# Tuning an antibody Fv against gas vesicle protein

Our target is gas vesicle protein: MGLVTEIVALPVAPFRGIAWVLDKVVRAAEQEYYDPGPVQEALADLERKRQEGHVDEEEFEQREQALLQRLEEIRIYRLSQAGPDGT

Our starting Fv, numbered sequentially along each chain: VH: QVQLQESGPGLVAPSQSLSITCTVSGFSLTSYNVNWVRQPPGKGLEWLGMILTGGGTLYNSALKSRLSISKDNSKSQVFLKMNSLHTDDTARYYCARDSGRGFDYWGQGTTVTVSS VL: DIVLTQSPASLSASVGETVTITCRASGNLYYFVAWYQQKQGKSPQLLVYYANKLADGVPSRFSGSGSGTQYSLKINSLQPDDFGSYYCQHDDAPITFGGGTKLEIK

The two are predicted to dock like this:
């Protein structure tokens, strides 16, 4: 009795559970990928290195520009998520 | 030469609706977001909302129930509608281009006076 | 919703002085900060984006700085043409402006 119920439920439950888990993993990965926090930390670390004399001005500017381009990408994504369909 | 120009009614009665058109040139509405900003006489800037390149919209949360932004890409026009006007809605209304690197071009604004 | 508090609300300074205007946020802005200048009777003009990047055509005596919840606009060697109002902006959702700072030249 319980064995038959478990067998019927297992194929349906694993497929629904796997799809739900994959959706949550994709959403978490997107939130982490478009999180501005790590970029802010990298910018702060780069400023400390400049102040300590560990990077010259040309290297600082190149690294800063890359991080700022990353912020632009994050901003575009976050604005697209905040629209009427995403609010 | 990027230009934005606002066109509005000038004088509007309380409780009526406001409609303003932003006509743009020198860029495509499919490539740049457009924002609406107002400034009451002698006061600061207040962001109203924006329309994204894909047509999605964002609104100032305090005004969201009264605002509607739309566009016609082929006419290079963006539209602002505000319902249920009060005298406090008297302001200069601007549209501004947004490339993701600040609001780099602004129209000269149009003054809307809400008065009986 | 994020609140931006600019200080000072107004200030007077002489030509050649250096001034600093501060923008404090109720939450982390993640460098999504822009600064605008508005001269009397004119539209606002972009000065700085992403906290410290100068917009095209802006003199290098303007500079932006800051991180997290506190950002600043610095004007070195103040010129007569710098008279007007200055606004900080959170340039990401939720988009908002600071209350403004009126700069008067002595």
């Amino acid at each position: 009795m319980g064995l038959v119920t478990e067998i019927v439920a297992l194929p349906v439950a694993p497929f629904r559970g796997i799809a739900w888990v994959l959706d949550k993993v994709v959403r978490a990965a997107e939130q982490e990928y478009y999180d501005p926090g790590p970029v802010q930390e990298a910018l702060a670390d780069l400023e400390r290195k400049r102040q300590e004399g560990h990077v010259d001005e040309e290297e600082f500017e190149q690294r800063e520009q890359a991080l700022l381009q990353r912020l632009e990408e994050i901003r575009i994504y976050r604005l697209s998520q905040a629209g009427p369909d995403g609010t | 030469q990027v230009q934005l120009q606002e066109s509005g009614p000038g004088l509007v009665a309380p409780s009526q609706s406001l409609s303003i058109t932003c006509t743009v040139s020198g860029f495509s509405l499919t490539s740049y977001n457009v924002n609406w900003v107002r400034q009451p006489p002698g006061k600061g800037l207040e962001w109203l909302g924006m329309i994204l390149t894909g047509g999605g919209t964002l609104y100032n949360s305090a005004l969201k129930s009264r605002l509607s932004i739309s566009k016609d890409n082929s006419k290079s026009q963006v539209f602002l509608k505000m319902n249920s006007l009060h005298t406090d809605d008297t302001a200069r209304y601007y549209c501004a281009r947004d490339s993701g690197r600040g609001f780099d071009y602004w129209g000269q604004g149009t003054t809307v006076t809400v008065s009986s | 919703d994020i609140v931006l508090t600019q200080s000072p609300a107004s200030l007077s300074a002489s030509v050649g002085e250096t001034v600093t205007i501060t923008c404090r946020a109720s939450g982390n802005l993640y460098y999504f900060v822009a600064w605008y200048q508005q001269k009397q009777g004119k539209s606002p003009q972009l000065l700085v984006y992403y906290a410290n990047k100068l917009a095209d055509g802006v003199p290098s005596r303007f500079s932006g700085s800051g991180s997290g919840t506190q950002y600043s606009l610095k004007i070195n060697s103040l010129q007569p043409d710098d008279f007007g109002s200055y606004y900080c902006q959170h340039d990401d959702a939720p988009i908002t402006f600071g209350g403004g700072t009126k700069l008067e030249i002595k």

Every structure here is computed, and every verdict on binding is a prediction from the modeled interface rather than a measurement.

## Step 1

We begin with light-chain F32->Y and N52->S. F32, in CDR-L1, rests against target P36, L71 and R75, while N52 has no steady partner. I'd call the pair neutral for predicted binding, so the parent sequence, our best so far, stays. Y32 adds a hydrogen bond to the target's L71 backbone and S52 grazes target E64, without apparent net benefit.

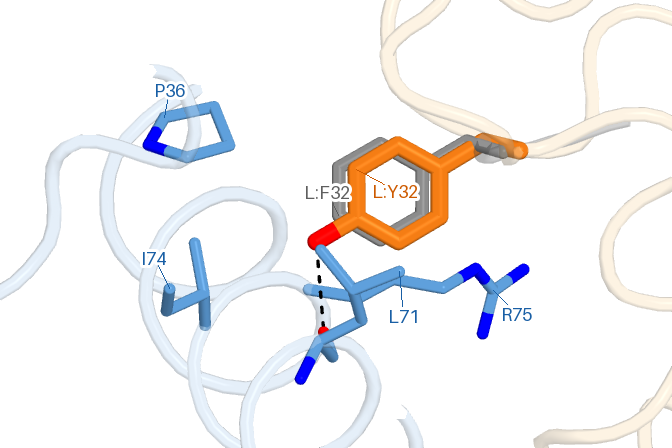
Light-chain F32->Y, old side chain gray and new orange, with target P36, L71, I74 and R75 in blue. The close-ups each come from a single predicted structure, whose polar contacts are dashed; the text counts only contacts that most of the models share.

## Step 2

Now take light-chain I95->S, in CDR-L3, where isoleucine just brushes target L79. This mutation versus the parent sequence: predicted far weaker, and discarded. The model finds no convincing bound arrangement. So slight a contact hardly explains that; perhaps isoleucine's hydrophobic bulk supports the loop.

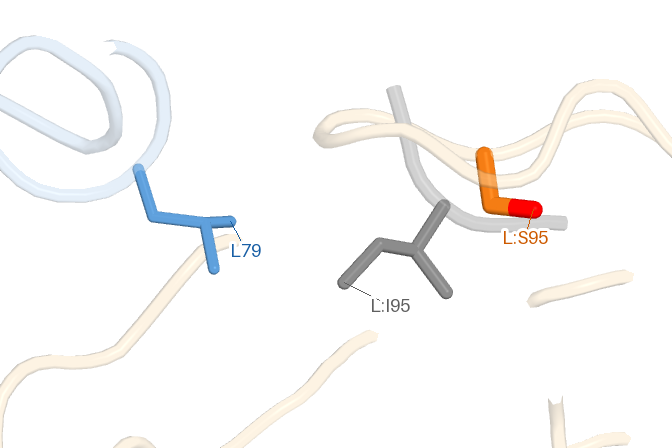
Light-chain I95->S beside target L79.

## Step 3

Light-chain F32->Y returns, with light-chain A55->G and heavy-chain F103->W. Of the old residues, only F32 steadily touches the target, at P36, L71 and R75. The predicted verdict: a gain, and all three join the parent sequence.

Y32 again bonds to the target's L71 backbone, W103 grazes target R75, and light-chain Y50 gains a hydrogen bond to target E72. This step alone can't apportion the credit.

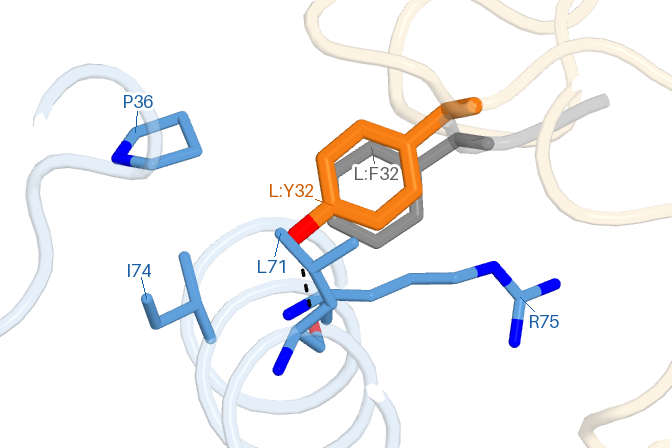
Light-chain F32->Y among target P36, L71, I74 and R75.

## Step 4

What about light-chain Y32->F alone? The tyrosine lies against target P36, L71 and R75 and bonds to the L71 backbone. The substitution reduces predicted affinity, so tyrosine stays. Phenylalanine keeps the packing but loses the hydrogen bond, suggesting that the hydroxyl matters in this background.

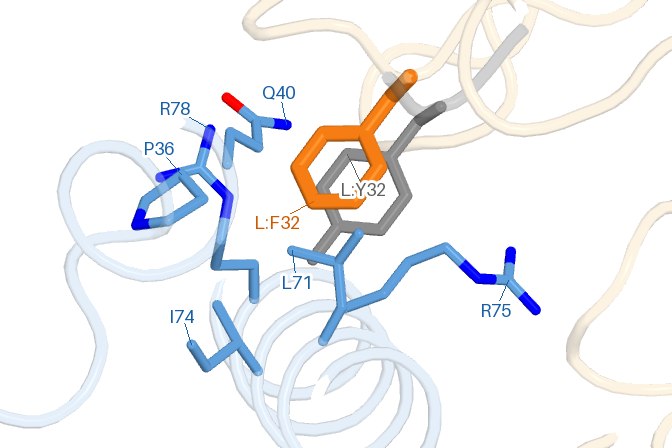
Light-chain Y32->F near target P36, L71 and R75.

## Step 5

Next come heavy-chain M50->W and R101->A, with light-chain Y30->L. M50 meets target L79, R101 skims target Q65, and Y30 covers target P36 and G37. I'd call this trio a heavy loser for predicted binding, and we drop it. No reliable complex emerges. Tryptophan may crowd target L79, but any of the three could be responsible.

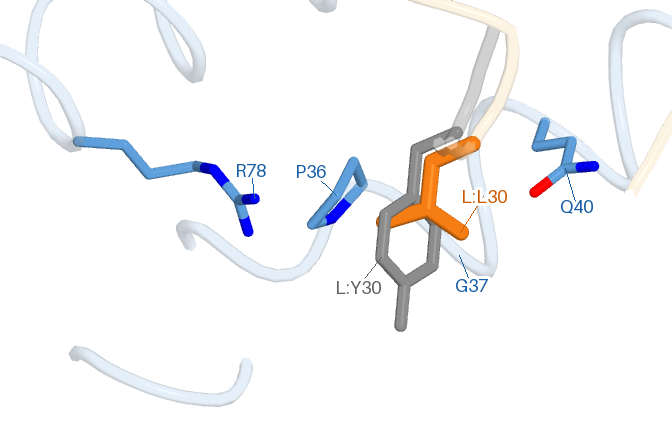
Light-chain Y30->L, overlaid on the earlier pose, with target P36, G37 and Q40.

## Step 6

Here we have light-chain Y30->F, Y31->F and I95->T. Y30 contacts target P36 and G37, Y31 contacts target Q40 and L43, and I95 now sits against target L79. Against the parent sequence: predicted weaker, so none is kept.

F31 holds its contacts, but F30 loses target G37 and T95 leaves target L79. Target E72 trades its hydrogen bond with light-chain Y50 for a salt bridge with heavy-chain R101, and light-chain D92 slips off target R75. Thinner packing plausibly contributes.

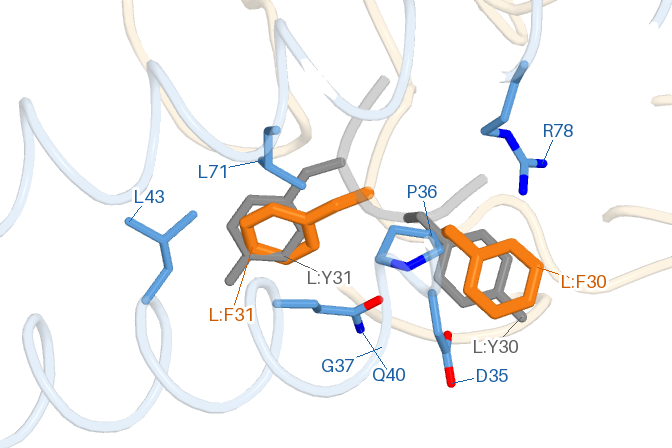
Light-chain Y30->F and Y31->F with target P36, G37, Q40 and L43.

## Step 7

Consider light-chain Y32->Q and Y50->N. Y32 touches target P36, L71 and R75, bonding to the L71 backbone; Y50, in CDR-L2, covers target L68 and L71 and bonds to E72. The computed verdict: a large loss, and we keep both tyrosines. The model can't place this variant with confidence. Amides can hydrogen-bond, but probably can't replace broad rings against the target's leucines.

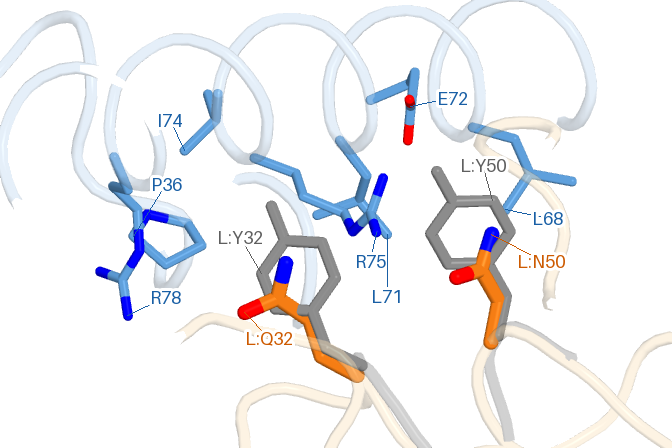
Light-chain Y32->Q and Y50->N, overlaid on the earlier pose, with target L68, L71, E72 and R75.

## Step 8

Now heavy-chain L58->V accompanies light-chain D91->G and D92->P. L58 touches target L79, A82 and G83. D91 holds target R75 by a salt bridge and a backbone hydrogen bond, while D92 leans on it and pairs with target R78. These substitutions sharply reduce predicted affinity and are set aside. With no trustworthy structure, I can only suspect the missing charges or a reshaped CDR-L3.

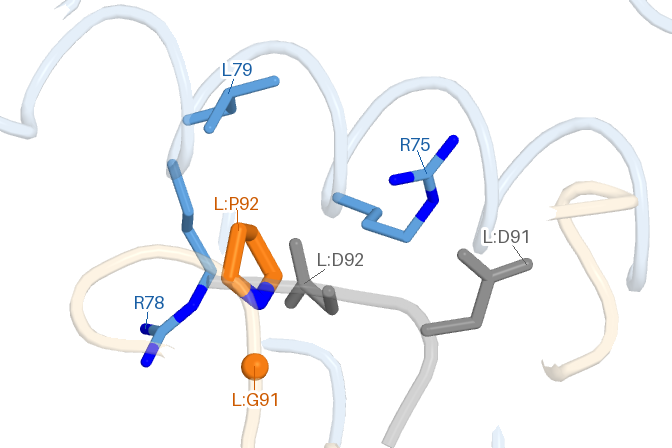
Light-chain D91->G and D92->P with target R75, R78 and L79.

## Step 9

We turn to heavy-chain G56->K, in CDR-H2, and G100->S, in CDR-H3. G56 has no steady contact, and G100 only brushes target E72 and R75. I'd call this pair a predicted winner, and both enter the parent sequence.

K56 lies against target S80 and hydrogen-bonds to the S80 and A82 backbones, while S100 meets target E72. Heavy-chain L58 and Y59 now engage target P84, and heavy-chain S61 reaches target D85, though light-chain D91 loses its backbone bond to target R75. The broader interface probably helps, but neither mutation is tested alone.

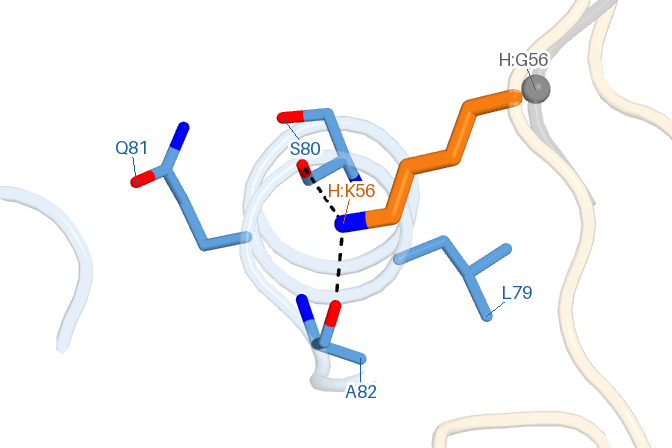
Heavy-chain G56->K with target L79, S80, Q81 and A82.

## Step 10

Next are heavy-chain D98->K and light-chain D92->Q and A93->Y. D98 and D92 form salt bridges with target R75 and R78 respectively; A93 skims target R78, L79, A82 and G86. Compared with the parent sequence: predicted far weaker, and rejected. No dependable pose results. Removing two acids and putting lysine near arginine likely spoils the charge match, and tyrosine's bulk may add trouble.

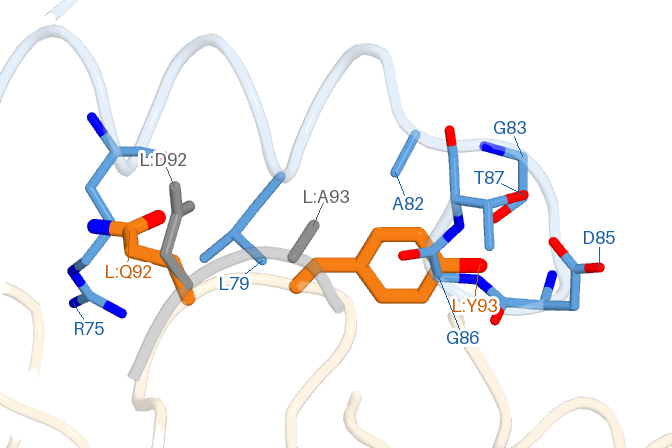
Light-chain A93->Y and D92->Q, overlaid on the earlier pose, with target R75, L79, A82 and G86.

## Step 11

We revisit light-chain Y32->F in the updated parent sequence, where tyrosine touches target L71 and R75 and bonds to the L71 backbone. The modeled verdict: a loss, so Y32 remains. Phenylalanine picks up target P36 but lacks that bond, and light-chain D91 swaps its salt bridge to target R75 for a backbone hydrogen bond. Again, the hydroxyl appears useful.

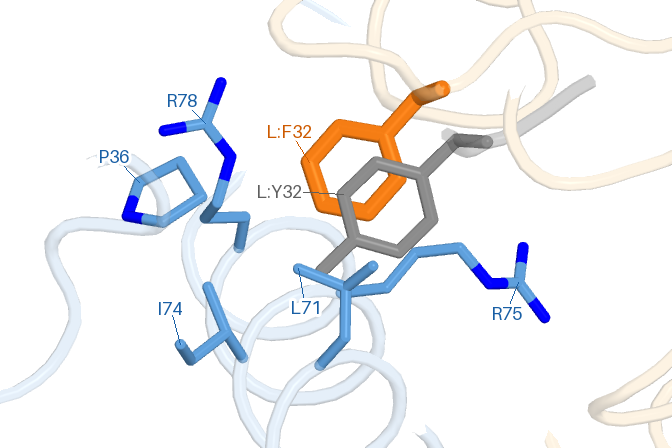
Light-chain Y32->F amid target P36, L71, I74, R75 and R78.

## Step 12

Heavy-chain L52->I changes a CDR-H2 residue resting on target L79. The substitution lowers predicted affinity, and leucine stays. Isoleucine still touches L79, and light-chain Y32 even gains a bond to the target's R75 backbone. The contacts don't explain this result; branching nearer the backbone may fit less well.

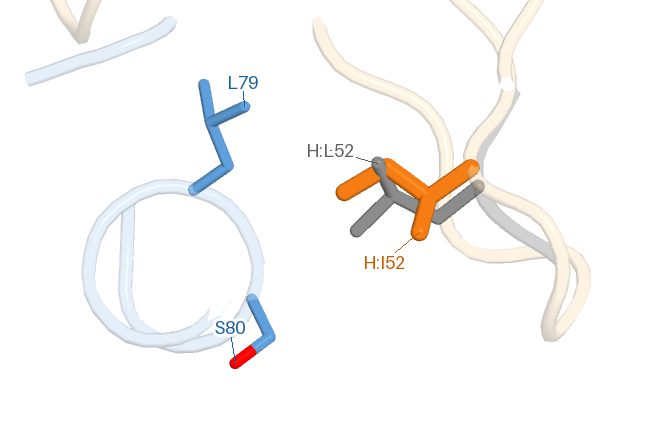
Heavy-chain L52->I beside target L79 and S80.

## Step 13

Now take heavy-chain T57->N and S100->A, with light-chain Y50->I. T57 grazes target P84, S100 touches target E72, and Y50 spans target L68, L71 and E72, bonding to E72's side chain and backbone. I'd call the combination a predicted loser, and we leave it behind.

N57 and A100 preserve their contacts, but I50 retains only target L68. The missing tyrosine is my main suspect, though it isn't isolated.

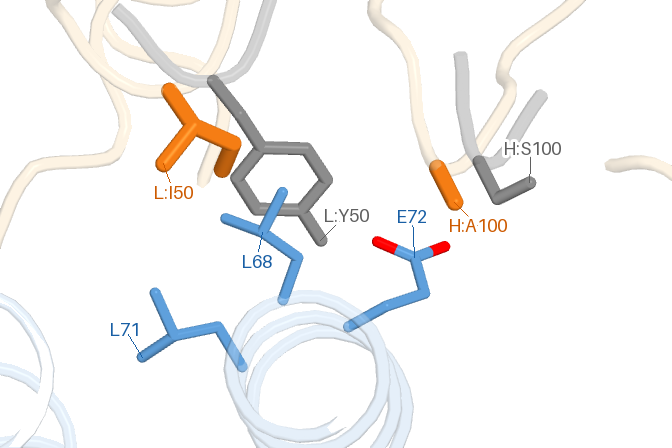
Light-chain Y50->I and heavy-chain S100->A with target L68, L71 and E72.

## Step 14

Here heavy-chain Y59->H comes with light-chain Y32->W. Y59 bonds backbone to backbone with target P84; Y32 touches target L71 and R75, bonding to the L71 backbone. This pair versus the parent sequence: predicted weaker, and not kept.

H59 preserves its bond. W32 shifts onto target P36, I74, R75 and R78, abandoning L71. Light-chain K53 gains a salt bridge to target E47, and light-chain D91 a backbone bond to target R75, but these apparently don't compensate.

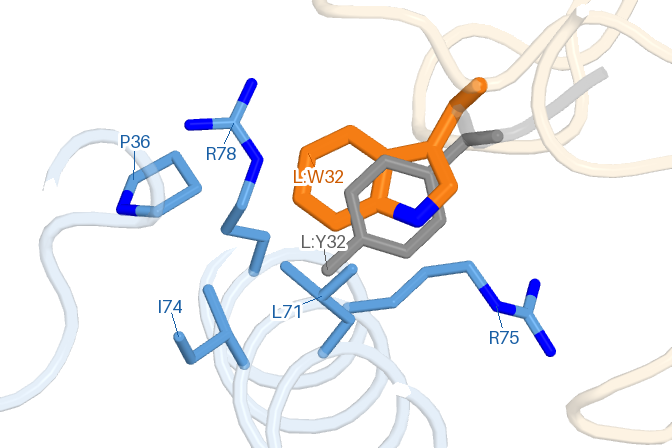
Light-chain Y32->W with target P36, L71, I74, R75 and R78.

## Step 15

Consider light-chain N28->G, K53->R and A93->H. N28 brushes target Q40; K53 lies along target E64 and L68, forming a salt bridge with E64; A93 skims target R78, L79, A82 and G86. The predicted verdict: a loss, so the parent sequence stands.

G28 loses contact, R53 keeps only the salt bridge, and H93 presses on target A82. Light-chain Y32 and D91 gain hydrogen bonds with target R75, but heavy-chain L58, Y59 and S61 lose their contacts at target P84 and D85. Reduced packing may outweigh the new bonds.

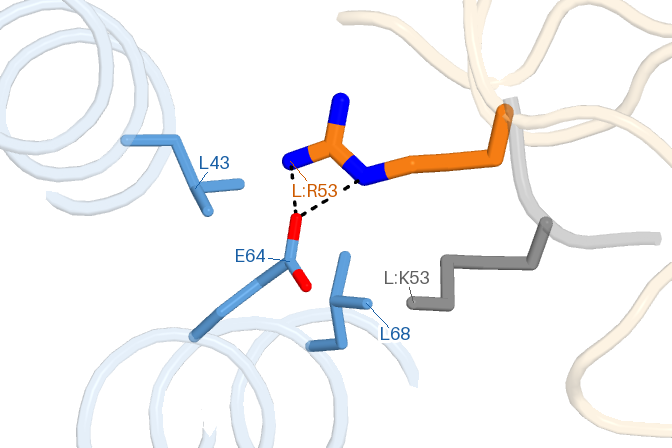
Light-chain K53->R with target L43, E64 and L68.

## Step 16

Now heavy-chain K56->H, where lysine touches target S80 and bonds to the S80 and A82 backbones. The substitution enhances predicted affinity, and we keep it.

Histidine bonds to the target's L79 and A82 backbones and rests against S80 and D85. Light-chain I95 regains target L79, although heavy-chain L58 and Y59 release target P84. A compact, polar ring may suit this helix end better than a flexible lysine.

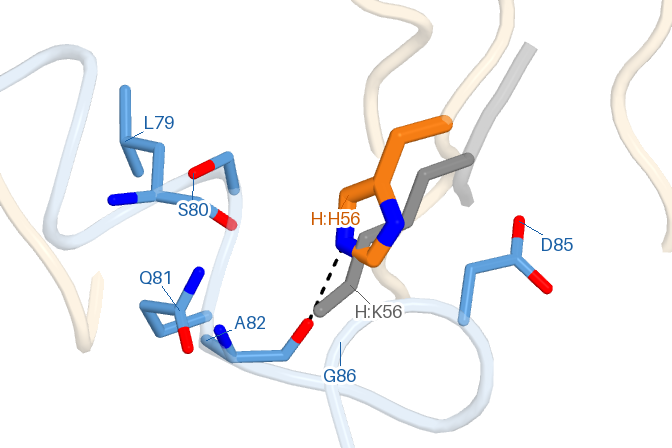
Heavy-chain K56->H with target L79, S80, A82 and D85.

## What this target wants

That gives our best design overall: VH: QVQLQESGPGLVAPSQSLSITCTVSGFSLTSYNVNWVRQPPGKGLEWLGMILTGGHTLYNSALKSRLSISKDNSKSQVFLKMNSLHTDDTARYYCARDSSRGWDYWGQGTTVTVSS VL: DIVLTQSPASLSASVGETVTITCRASGNLYYYVAWYQQKQGKSPQLLVYYANKLGDGVPSRFSGSGSGTQYSLKINSLQPDDFGSYYCQHDDAPITFGGGTKLEIK

It carries heavy-chain G56->H, G100->S and F103->W with light-chain F32->Y and A55->G, and is predicted to bind far better than the start.

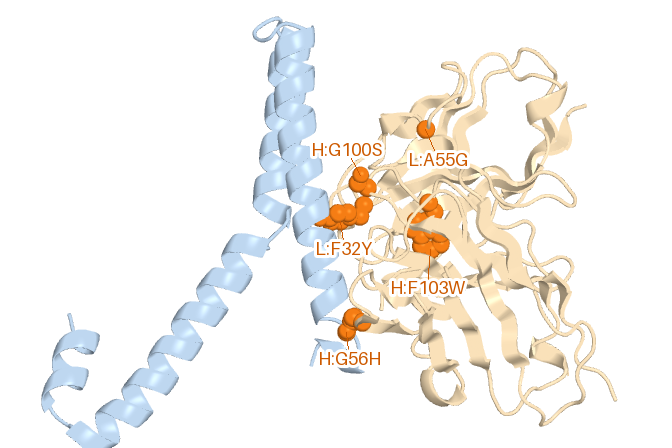
The final complex, target pale blue and binder pale orange, with side chains that differ from the start as orange spheres.

The predictions favor tyrosine at light-chain 32, bonding to the target's L71 backbone, and histidine at heavy-chain 56, bonding to its L79 and A82 backbones. Around target L79, they prefer leucine over isoleucine at heavy-chain 52 and hydrophobic isoleucine at light-chain 95. Single mutations support each of these.

Less directly, they favor acids at heavy-chain 98 and light-chain 91 and 92, facing target R75 and R78, and tyrosine at light-chain 50, across target L68, L71 and E72. Light-chain Y30, Y31 and K53 and heavy-chain M50, L58 and S100 complete the modeled interface.

They argue against removing those acids, shrinking the central tyrosines, putting phenylalanine or tryptophan at light-chain 32, or making light-chain 95 small and polar.